Side-chain changes in a minibinder directed at a Niveibacterium thioesterase

The target, a thioesterase from Niveibacterium or possibly one domain of it, has the sequence: MSQAFSGEAAWLLDQVESALGALRAAVAPDCLRLGDAQIQIERSLPRGGDVEHHWTISESGRAGLRVAAYLAERNDPRPAVRISLTYVISDPLSGKPSLLDAERLARLNSLRA

The 77-residue minibinder starts from the sequence: MKLKTKKLKVIFEFEYINKETGEPITVFVEVEVERKGNKYNLRFKGLTDIPDVNEVFYKIAEKFDLKKMDEELEKKQ

Backbone model:
């Protein structure tokens, strides 16, 4: 349970999911469903060291968005763990993919700046 | 010096209860693992049917850490 994937990647995903509130509000009443996830483990993080997380919206469009996130040490900016997430805009009733209108897309894009 | 690349696929089965219908939902998550040297790339498929993706990642991480991944990768030839 001390390996980078088992603790640190899951923790990073949890931080990203906690931060998605504004994005979920921007696409309402549709929802964001996670469709694809990729985790890259580049190196181990030292036990007890100061670790920072960073995330950004790497792509956005009418059909969805991508989030890129990573962990790094405070004193070493090279990412140790990276996550790439692809979210699909979805109708909450049917569960099927849907497309954002121009107003909601504009709100979503304003959160990327 | 060239780093060897090893690959494997692992399938995890999860069972959830659909809160709307009360019926069990069985979901399969495929994890494609690639190791090149001491770097790992994991790709998750099947996530769109999962009600709580954070729980899935934690359960997978609990059972399938780097040591277990290395053991499974070493079984492939």
């Amino acid at each position: 349970m001390s390996q980078a994937f088992s603790g640190e990647a899951a923790w990073l995903l949890d931080q990203v999911e906690s931060a998605l509130g504004a994005l979920r509000a921007a696409v309402a009443p549709d929802c964001l469903r996670l469709g694809d996830a990729q985790i890259q483990i580049e190196r181990s993080l030292p036990r007890g060291g100061d670790v920072e997380h960073h995330w950004t919206i790497s792509e956005s469009g009418r059909a969805g968005l991508r989030v890129a996130a990573y962990l790094a040490e405070r004193n070493d900016p090279r990412p140790a763990v990276r996550i790439s997430l692809t979210y699909v805009i979805s109708d909450p009733l049917s569960g099927k993919p849907s497309l954002l209108d121009a107003e909601r897309l504009a709100r979503l894009n304003s959160l990327r700046a | 010096m060239k780093l060897k690349t090893k690959k494997l696929k692992v399938i995890f089965e999860f069972e959830y209860i659909n809160k709307e219908t009360g019926e069990p939902i069985t979901v399969f998550v495929e994890v494609e693992v690639e190791r090149k040297g001491n770097k790992y790339n994991l790709r998750f498929k099947g996530l769109t049917d999962i009600p709580d993706v954070n729980e899935v990642f934690y359960k997978i991480a609990e059972k399938f850490d780097l040591k277990k991944m290395d053991e499974e990768l070493e079984k492939k030839q």

The site consists of a helix and a neighboring strand of the target. The binder's third strand pairs with the target strand through backbone hydrogen bonds from Tyr40, Leu42 and Phe44, while binder Lys39 and Arg43 form salt bridges with target Glu42 and Asp36. The binder's first helix lies along the target helix, from Phe5 to Glu17, and its second helix also reaches target Phe5.

All structures, and all judgments of whether binding rises or falls, come from computation rather than measurement. Each design is built on and compared with the baseline, the best design up to that point, and its mutations are carried forward only where stated. Mutated residues always belong to the binder.

1. With lysine in place of Tyr58 and leucine in place of Ala61, the predicted effect on binding is favorable. Lys58 keeps the tyrosine's contact with target Ala10 and adds a salt bridge to target Asp14. Leu61 still meets target Phe5 and trades Ser6 for Ala9. Charge pairing and a larger nonpolar side chain plausibly outweigh the loss of binder Leu42 and Met69 from target Phe5. This design becomes the baseline.

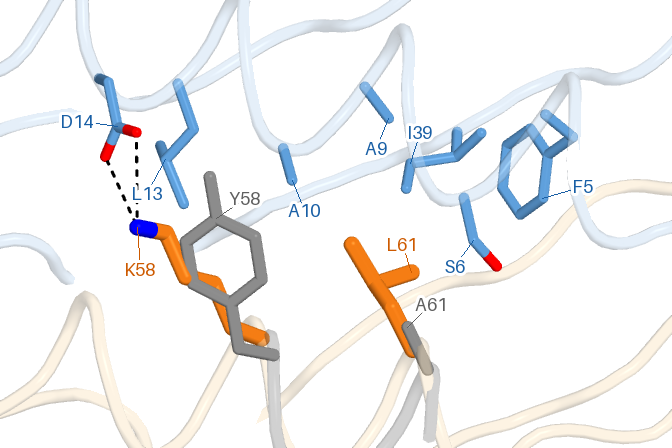
Lysine in place of Tyr58 and leucine in place of Ala61 near target Phe5, Ala9, Ala10 and Asp14, with old side chains gray, new ones orange and target residues blue. In every panel, a dashed line is a polar contact in that particular model; the text goes by what most predictions agree on, which may be fewer bonds.

2. Introducing tyrosine in place of Phe14, methionine in place of Gly46 and phenylalanine in place of Asp49 increases predicted affinity. Met46 rests against target Gly35 and forms a backbone hydrogen bond with it, extending the strand pairing. Asp49 only grazes target Arg33, whereas Phe49 lies against Arg33, Pro92 and Gly95, surfaces that can suit a flat ring. Position 14 has no lasting target contact with either residue. The credit cannot be apportioned, and all three mutations enter the baseline.

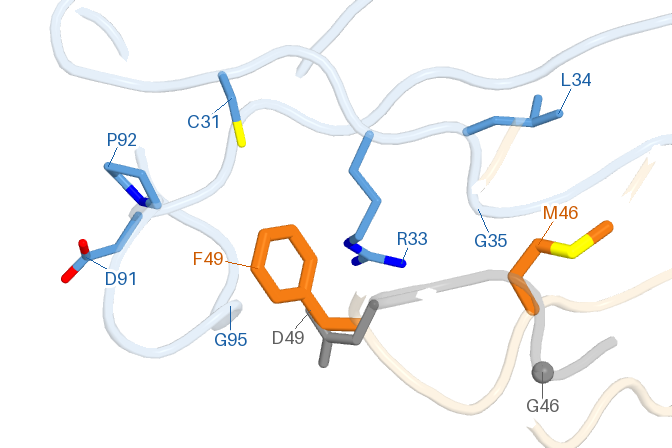
Phenylalanine in place of Asp49 and methionine in place of Gly46 near target Arg33, Gly35, Pro92 and Gly95.

3. With phenylalanine in place of Leu42, threonine in place of Leu61 and methionine in place of Leu66, modelled binding appears diminished. Phe42 keeps its backbone bond, but its side chain meets target Ile41 instead of Phe5 and Ile39. Thr61 moves from target Ala9 to Phe5, which Met66 abandons, and binder Lys58 loses its salt bridge. The leucines probably fit this nonpolar patch better.

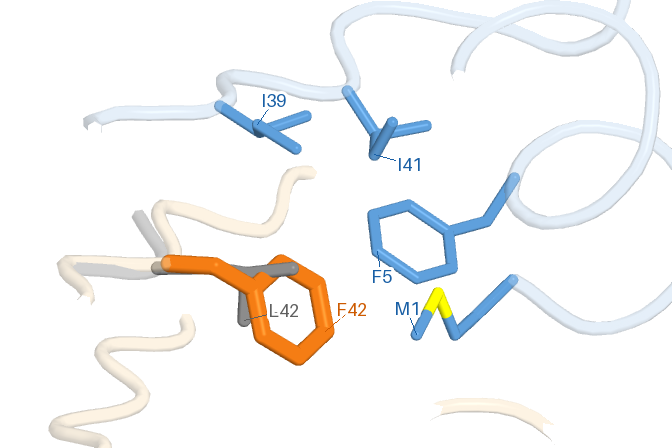
Phenylalanine in place of Leu42 near target Phe5, Ile39 and Ile41.

4. For glutamate in place of Phe44 and lysine in place of Met46, the computed effect is strongly unfavorable. No reliable bound arrangement emerges, so the new contacts are unknown. The original side chains cover target Ile39 and Gly35, and placing charges against such uncharged surface is a likely cost.

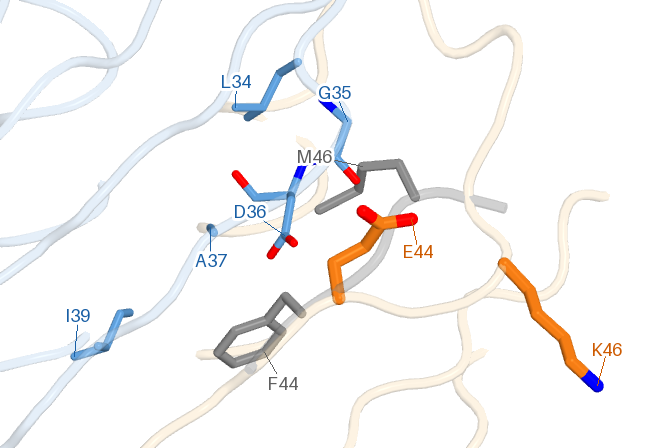
Glutamate in place of Phe44 and lysine in place of Met46, overlaid on the baseline pose near target Gly35, Ala37 and Ile39.

5. Introducing lysine in place of Ile17, aspartate in place of Phe49 and alanine in place of Leu61 greatly decreases predicted affinity. Two of these restore starting residues. Asp49 gives up target Arg33 and Pro92 and only skims Gly95, while Ala61 no longer reaches target Ala9. This suggests that nonpolar bulk helps at one or both positions, although Lys17, away from the target, could disturb the fold.

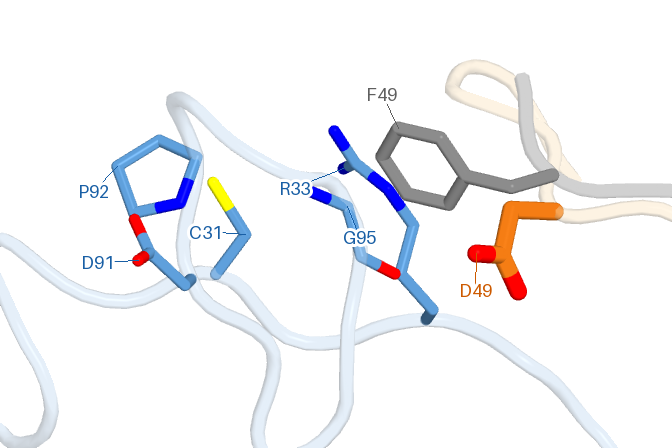
Aspartate in place of Phe49 near target Arg33, Pro92 and Gly95.

6. With serine in place of Asp65 and asparagine in place of Lys67, computed binding appears weaker. Ser65 loses a marginal contact with target Gln3, and position 67 stays clear of the target. Binder Lys58 slips off target Ala10, but these small changes do not readily explain the result.

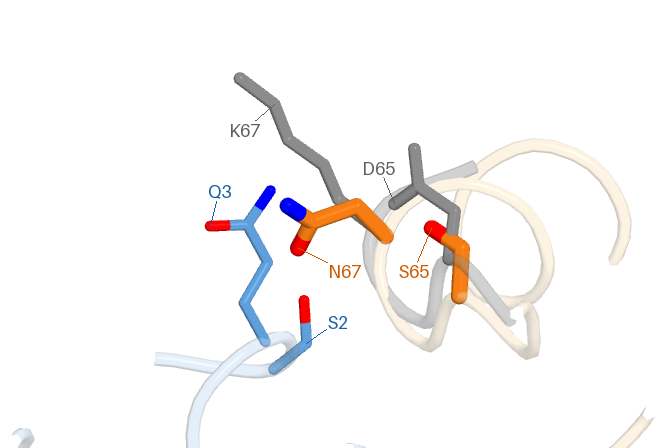
Serine in place of Asp65 and asparagine in place of Lys67 near target Ser2 and Gln3.

7. For glutamine in place of Asn41 and leucine in place of Phe44, the predicted effect is unfavorable. Gln41, like the asparagine, only brushes target Ile39 and Gln40. Leu44 keeps the backbone bond to target Ala37 but loses the ring's contact with Ile39. Binder Met46, Phe49 and Phe57 also shed contacts, despite some gains elsewhere, suggesting that the ring supports neighboring packing.

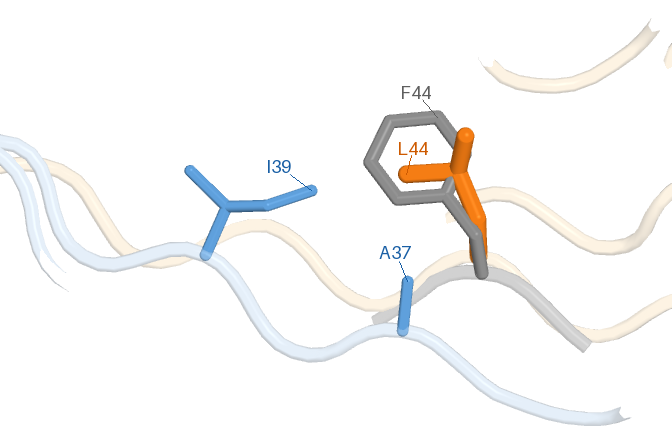
Leucine in place of Phe44 near target Ala37 and Ile39.

8. Introducing arginine in place of Lys39 and methionine in place of Phe64 sharply lowers expected affinity. Arg39 preserves the salt bridge to target Glu42, whereas Met64 fails to keep the phenylalanine's contact with target Phe5. The lost aromatic pairing is the more evident cause, though it is not tested alone.

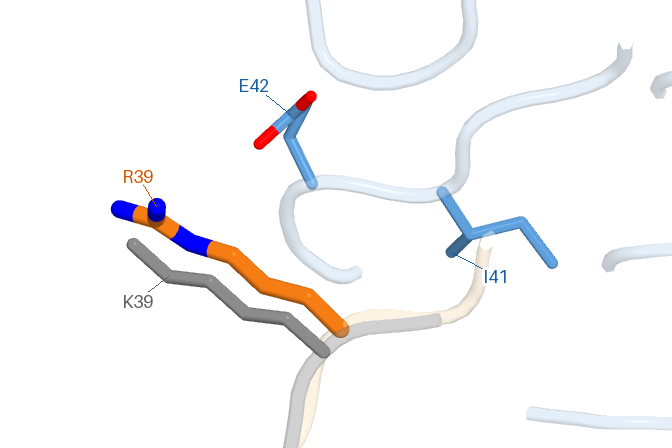
Arginine in place of Lys39 near target Ile41 and Glu42.

9. With leucine in place of Tyr40, lysine in place of Phe44 and isoleucine in place of Lys58, predicted binding appears greatly diminished. The binder cannot be placed with confidence. The mutations remove a ring from target Ile41, put a charge where Phe44 meets target Ile39, and withdraw the partner of target Asp14. Any of these could contribute.

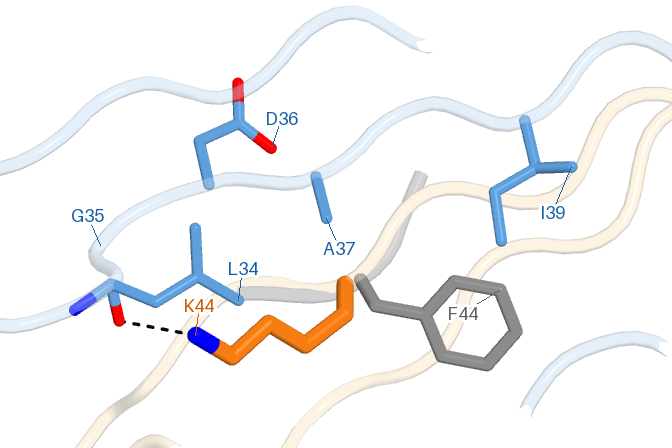
Lysine in place of Phe44 near target Ala37 and Ile39.

10. For methionine in place of Phe57 and isoleucine in place of Glu62, the modelled effect is strongly unfavorable. Phe57 spans the target's helix and strand, touching Leu13, Leu34 and Ala37, and Met57 loses Leu13. Binder Leu42 also loses its packing against target Phe5 and Ile39. Position 62 stays marginal beside target Ala10, so a poorer fit at 57 is the likelier explanation.

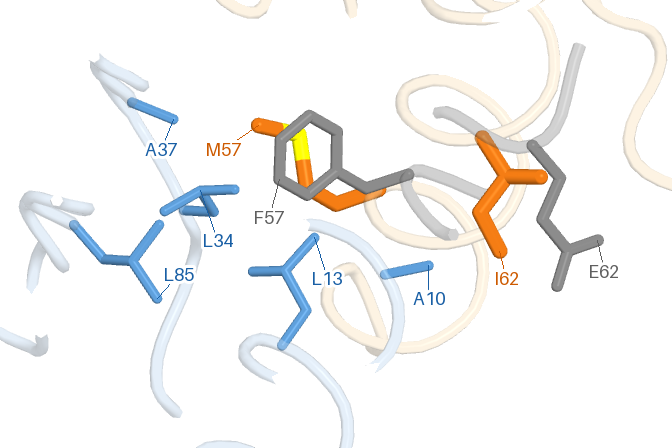
Methionine in place of Phe57 and isoleucine in place of Glu62 near target Ala10, Leu13, Leu34 and Ala37.

11. Introducing leucine in place of Phe49, tryptophan in place of Phe57 and histidine in place of Leu61 decreases predicted affinity. Leu49 retains only target Arg33. Trp57 adds target Phe5 to its contacts, and His61 exchanges target Ala9 for Ala4 and Phe5. The binder shifts and its Lys58 loses the salt bridge, perhaps because the bulkier helix residues cannot fit the earlier position.

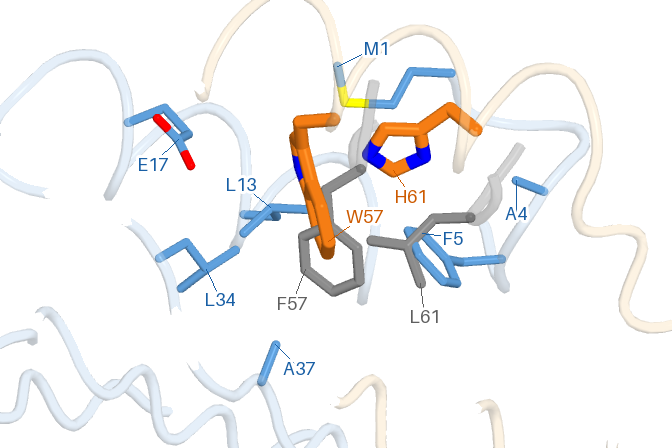
Tryptophan in place of Phe57 and histidine in place of Leu61 near target Ala4, Phe5, Leu13 and Leu34.

12. With histidine in place of Leu42 and alanine in place of Leu66, computed binding appears much weaker. His42 keeps its backbone bond but turns from target Phe5 and Ile39 to Ala9, and Ala66 falls short of the target. Both leucines are thus removed from target Phe5, which a polar ring and a methyl group probably cover poorly.

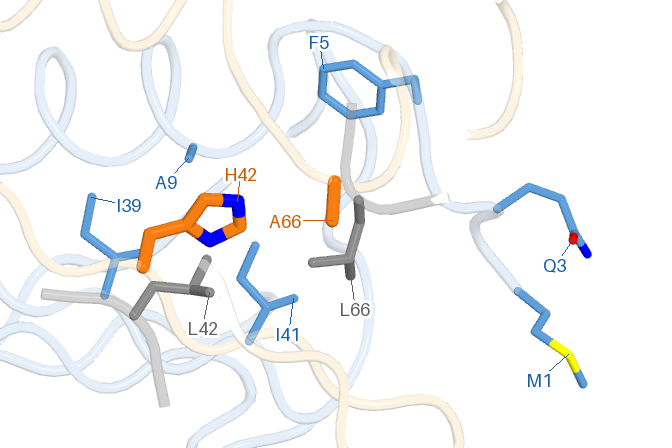
Histidine in place of Leu42 and alanine in place of Leu66 near target Phe5, Ala9 and Ile39.

13. For glutamine in place of both Lys39 and Asn41, the predicted effect is strongly unfavorable. No dependable complex is obtained. Neutral glutamine cannot replace the lysine's salt bridge to target Glu42. Gln41 is tolerated well enough to give a complex in design 7, which casts more suspicion on the lost charge.

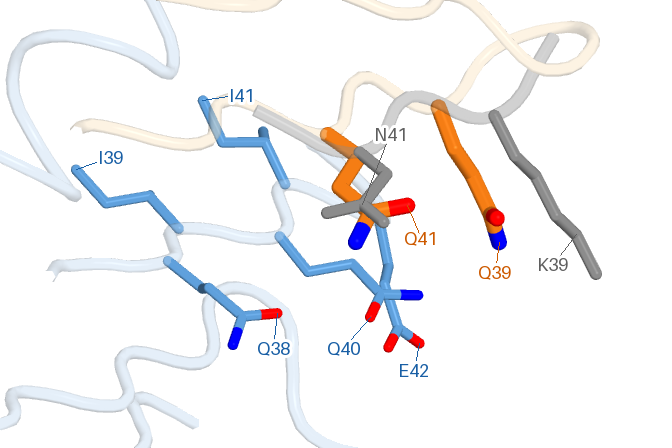
Glutamine in place of Lys39 and Asn41 near target Gln38, Gln40 and Glu42.

14. Introducing asparagine in place of Phe49 and serine in place of Phe64 greatly reduces expected affinity. Asn49 leaves target Arg33 and Pro92 and only grazes Gly95. Ser64 exchanges target Phe5 for a faint contact with Ser6. Small polar side chains seem unable to supply the surface these loop rings provide.

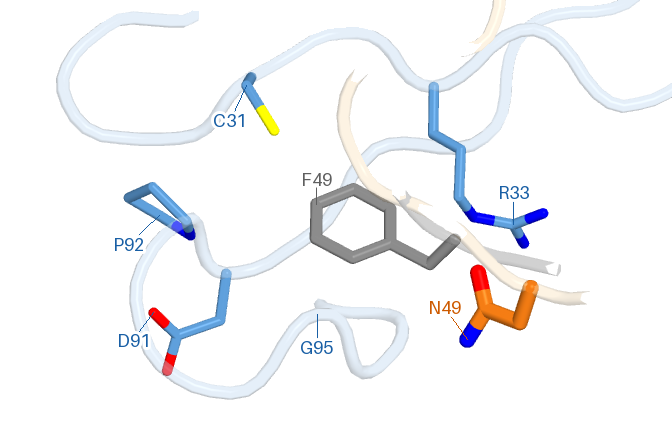
Asparagine in place of Phe49 near target Arg33, Pro92 and Gly95.

15. With proline in place of Leu66 and threonine in place of Lys67, modelled binding appears greatly diminished. Pro66 still touches target Phe5, and position 67 remains out of contact. However, binder Leu42 loses target Phe5 and binder Phe57 loses target Leu13. Proline restricts the backbone and may reposition the second helix and its neighbors.

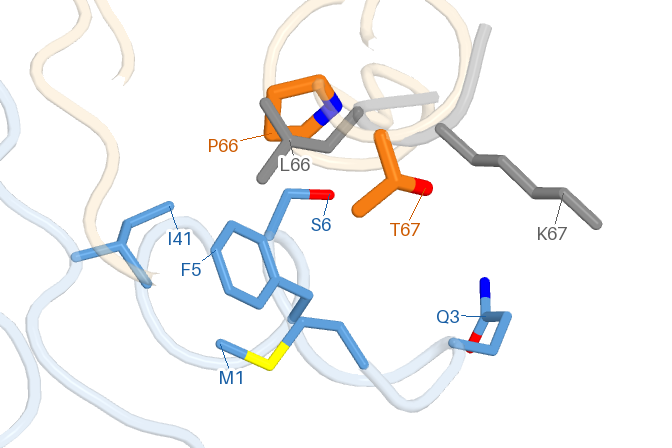
Proline in place of Leu66 and threonine in place of Lys67 near target Gln3, Phe5 and Ile41.

16. For glutamate in place of Leu3 and lysine in place of Glu72, the computed effect is favorable. Neither position has a lasting target contact before or after, so the interface does not explain the gain. An influence on the binder's own fold or surface charge is possible. Both mutations join the baseline.

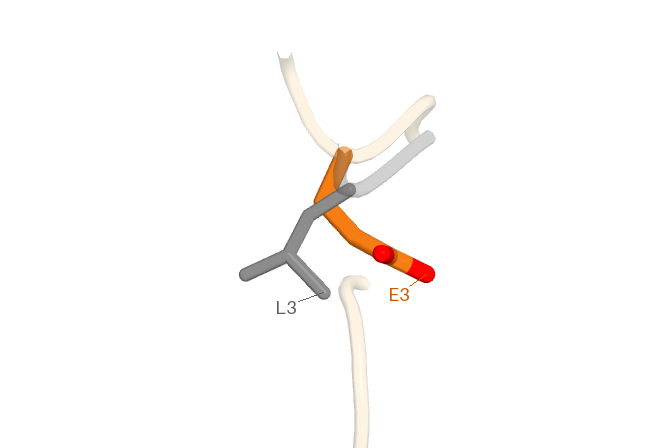
Glutamate in place of Leu3, with no target residue close enough to be shown.

17. Introducing valine in place of Lys58 and histidine in place of Leu66 greatly decreases predicted affinity. In this baseline Lys58 lies against target Leu13 and pairs with Asp14, whereas Val58 reaches only Ala10. His66 keeps contact with target Phe5 but is more polar than leucine. Binder Arg43 also loses its bridge to target Asp36, so weaker charge pairing probably contributes.

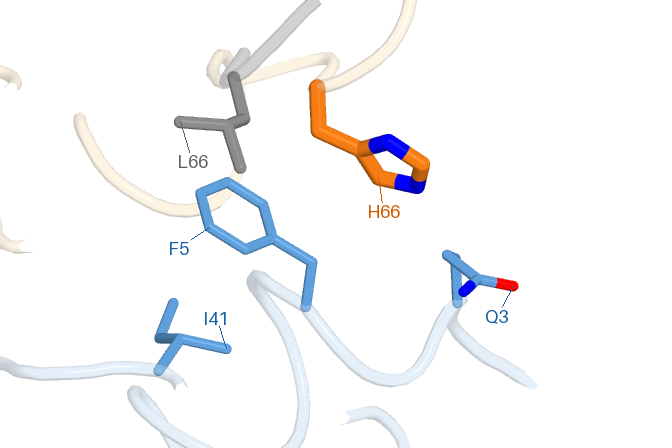
Histidine in place of Leu66 near target Gln3, Phe5 and Ile41.

18. With asparagine in place of Tyr40, methionine in place of Phe57 and isoleucine in place of Lys58, expected binding appears much weaker. Asn40 keeps the backbone bond to target Ile41 but not the side-chain packing. Ile58 touches target Asp14 without being able to form a salt bridge. Met57 retains the ring's partners this time, yet binder Leu42 again loses its packing and Met46 loses its backbone bond, suggesting a looser interface overall.

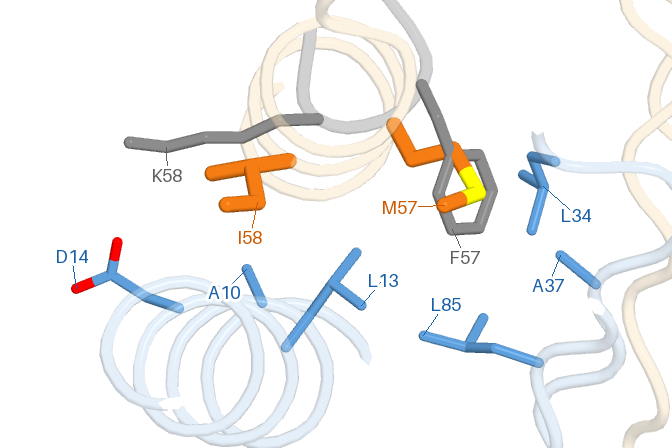
Methionine in place of Phe57 and isoleucine in place of Lys58 near target Leu13, Asp14, Leu34 and Ala37.

19. For isoleucine in place of Phe44 and leucine in place of Phe57, the predicted effect is strongly unfavorable. Both residues keep their predecessors' target partners, so their own contacts do not explain the decline. Binder Leu42 loses target Ile39, and binder Arg43 its salt bridge. Smaller aliphatic side chains may touch the same residues while filling the space less completely.

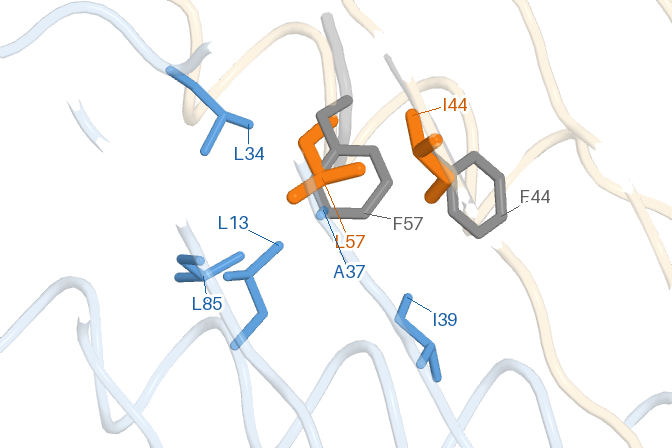
Leucine in place of Phe57 and isoleucine in place of Phe44 near target Leu13, Leu34, Ala37 and Ile39.

The best design overall is design 16, which combines its mutations with those of designs 1 and 2. It is predicted to bind far better than the starting design, and its interface is modelled with confidence. Its sequence is: MKEKTKKLKVIFEYEYINKETGEPITVFVEVEVERKGNKYNLRFKMLTFIPDVNEVFKKILEKFDLKKMDEKLEKKQ

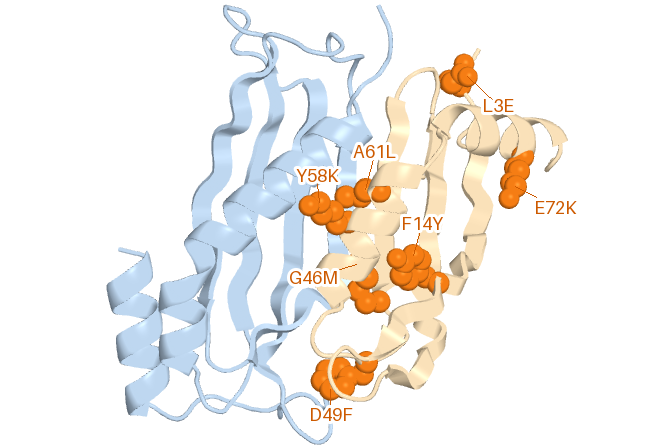
The whole final complex, with the target pale blue, the binder pale orange and side chains that differ from the start as orange spheres.

Because every design changes several residues, preferences at single positions remain inferences. The predictions favor a binder strand paired with the target from Gly35 to Ile41, carrying Tyr40, Leu42, Phe44 and Met46. They favor phenylalanine at binder position 57, between target Leu13, Leu34 and Ala37, and at 49, against target Arg33 and Gly95. Target Phe5 is best covered by binder Leu42, Phe64 and Leu66, with Leu61 against nearby target Ala9. Around this nonpolar center, positive binder side chains at 39, 43 and 58 pair with target Glu42, Asp36 and Asp14.

The predictions disfavor charges at binder positions 44 and 46, small polar residues at 49 and 64, and neutral ones at 39 and 58. They also argue against replacing the interface rings or leucines with other nonpolar residues, even when the same target residues stay in contact.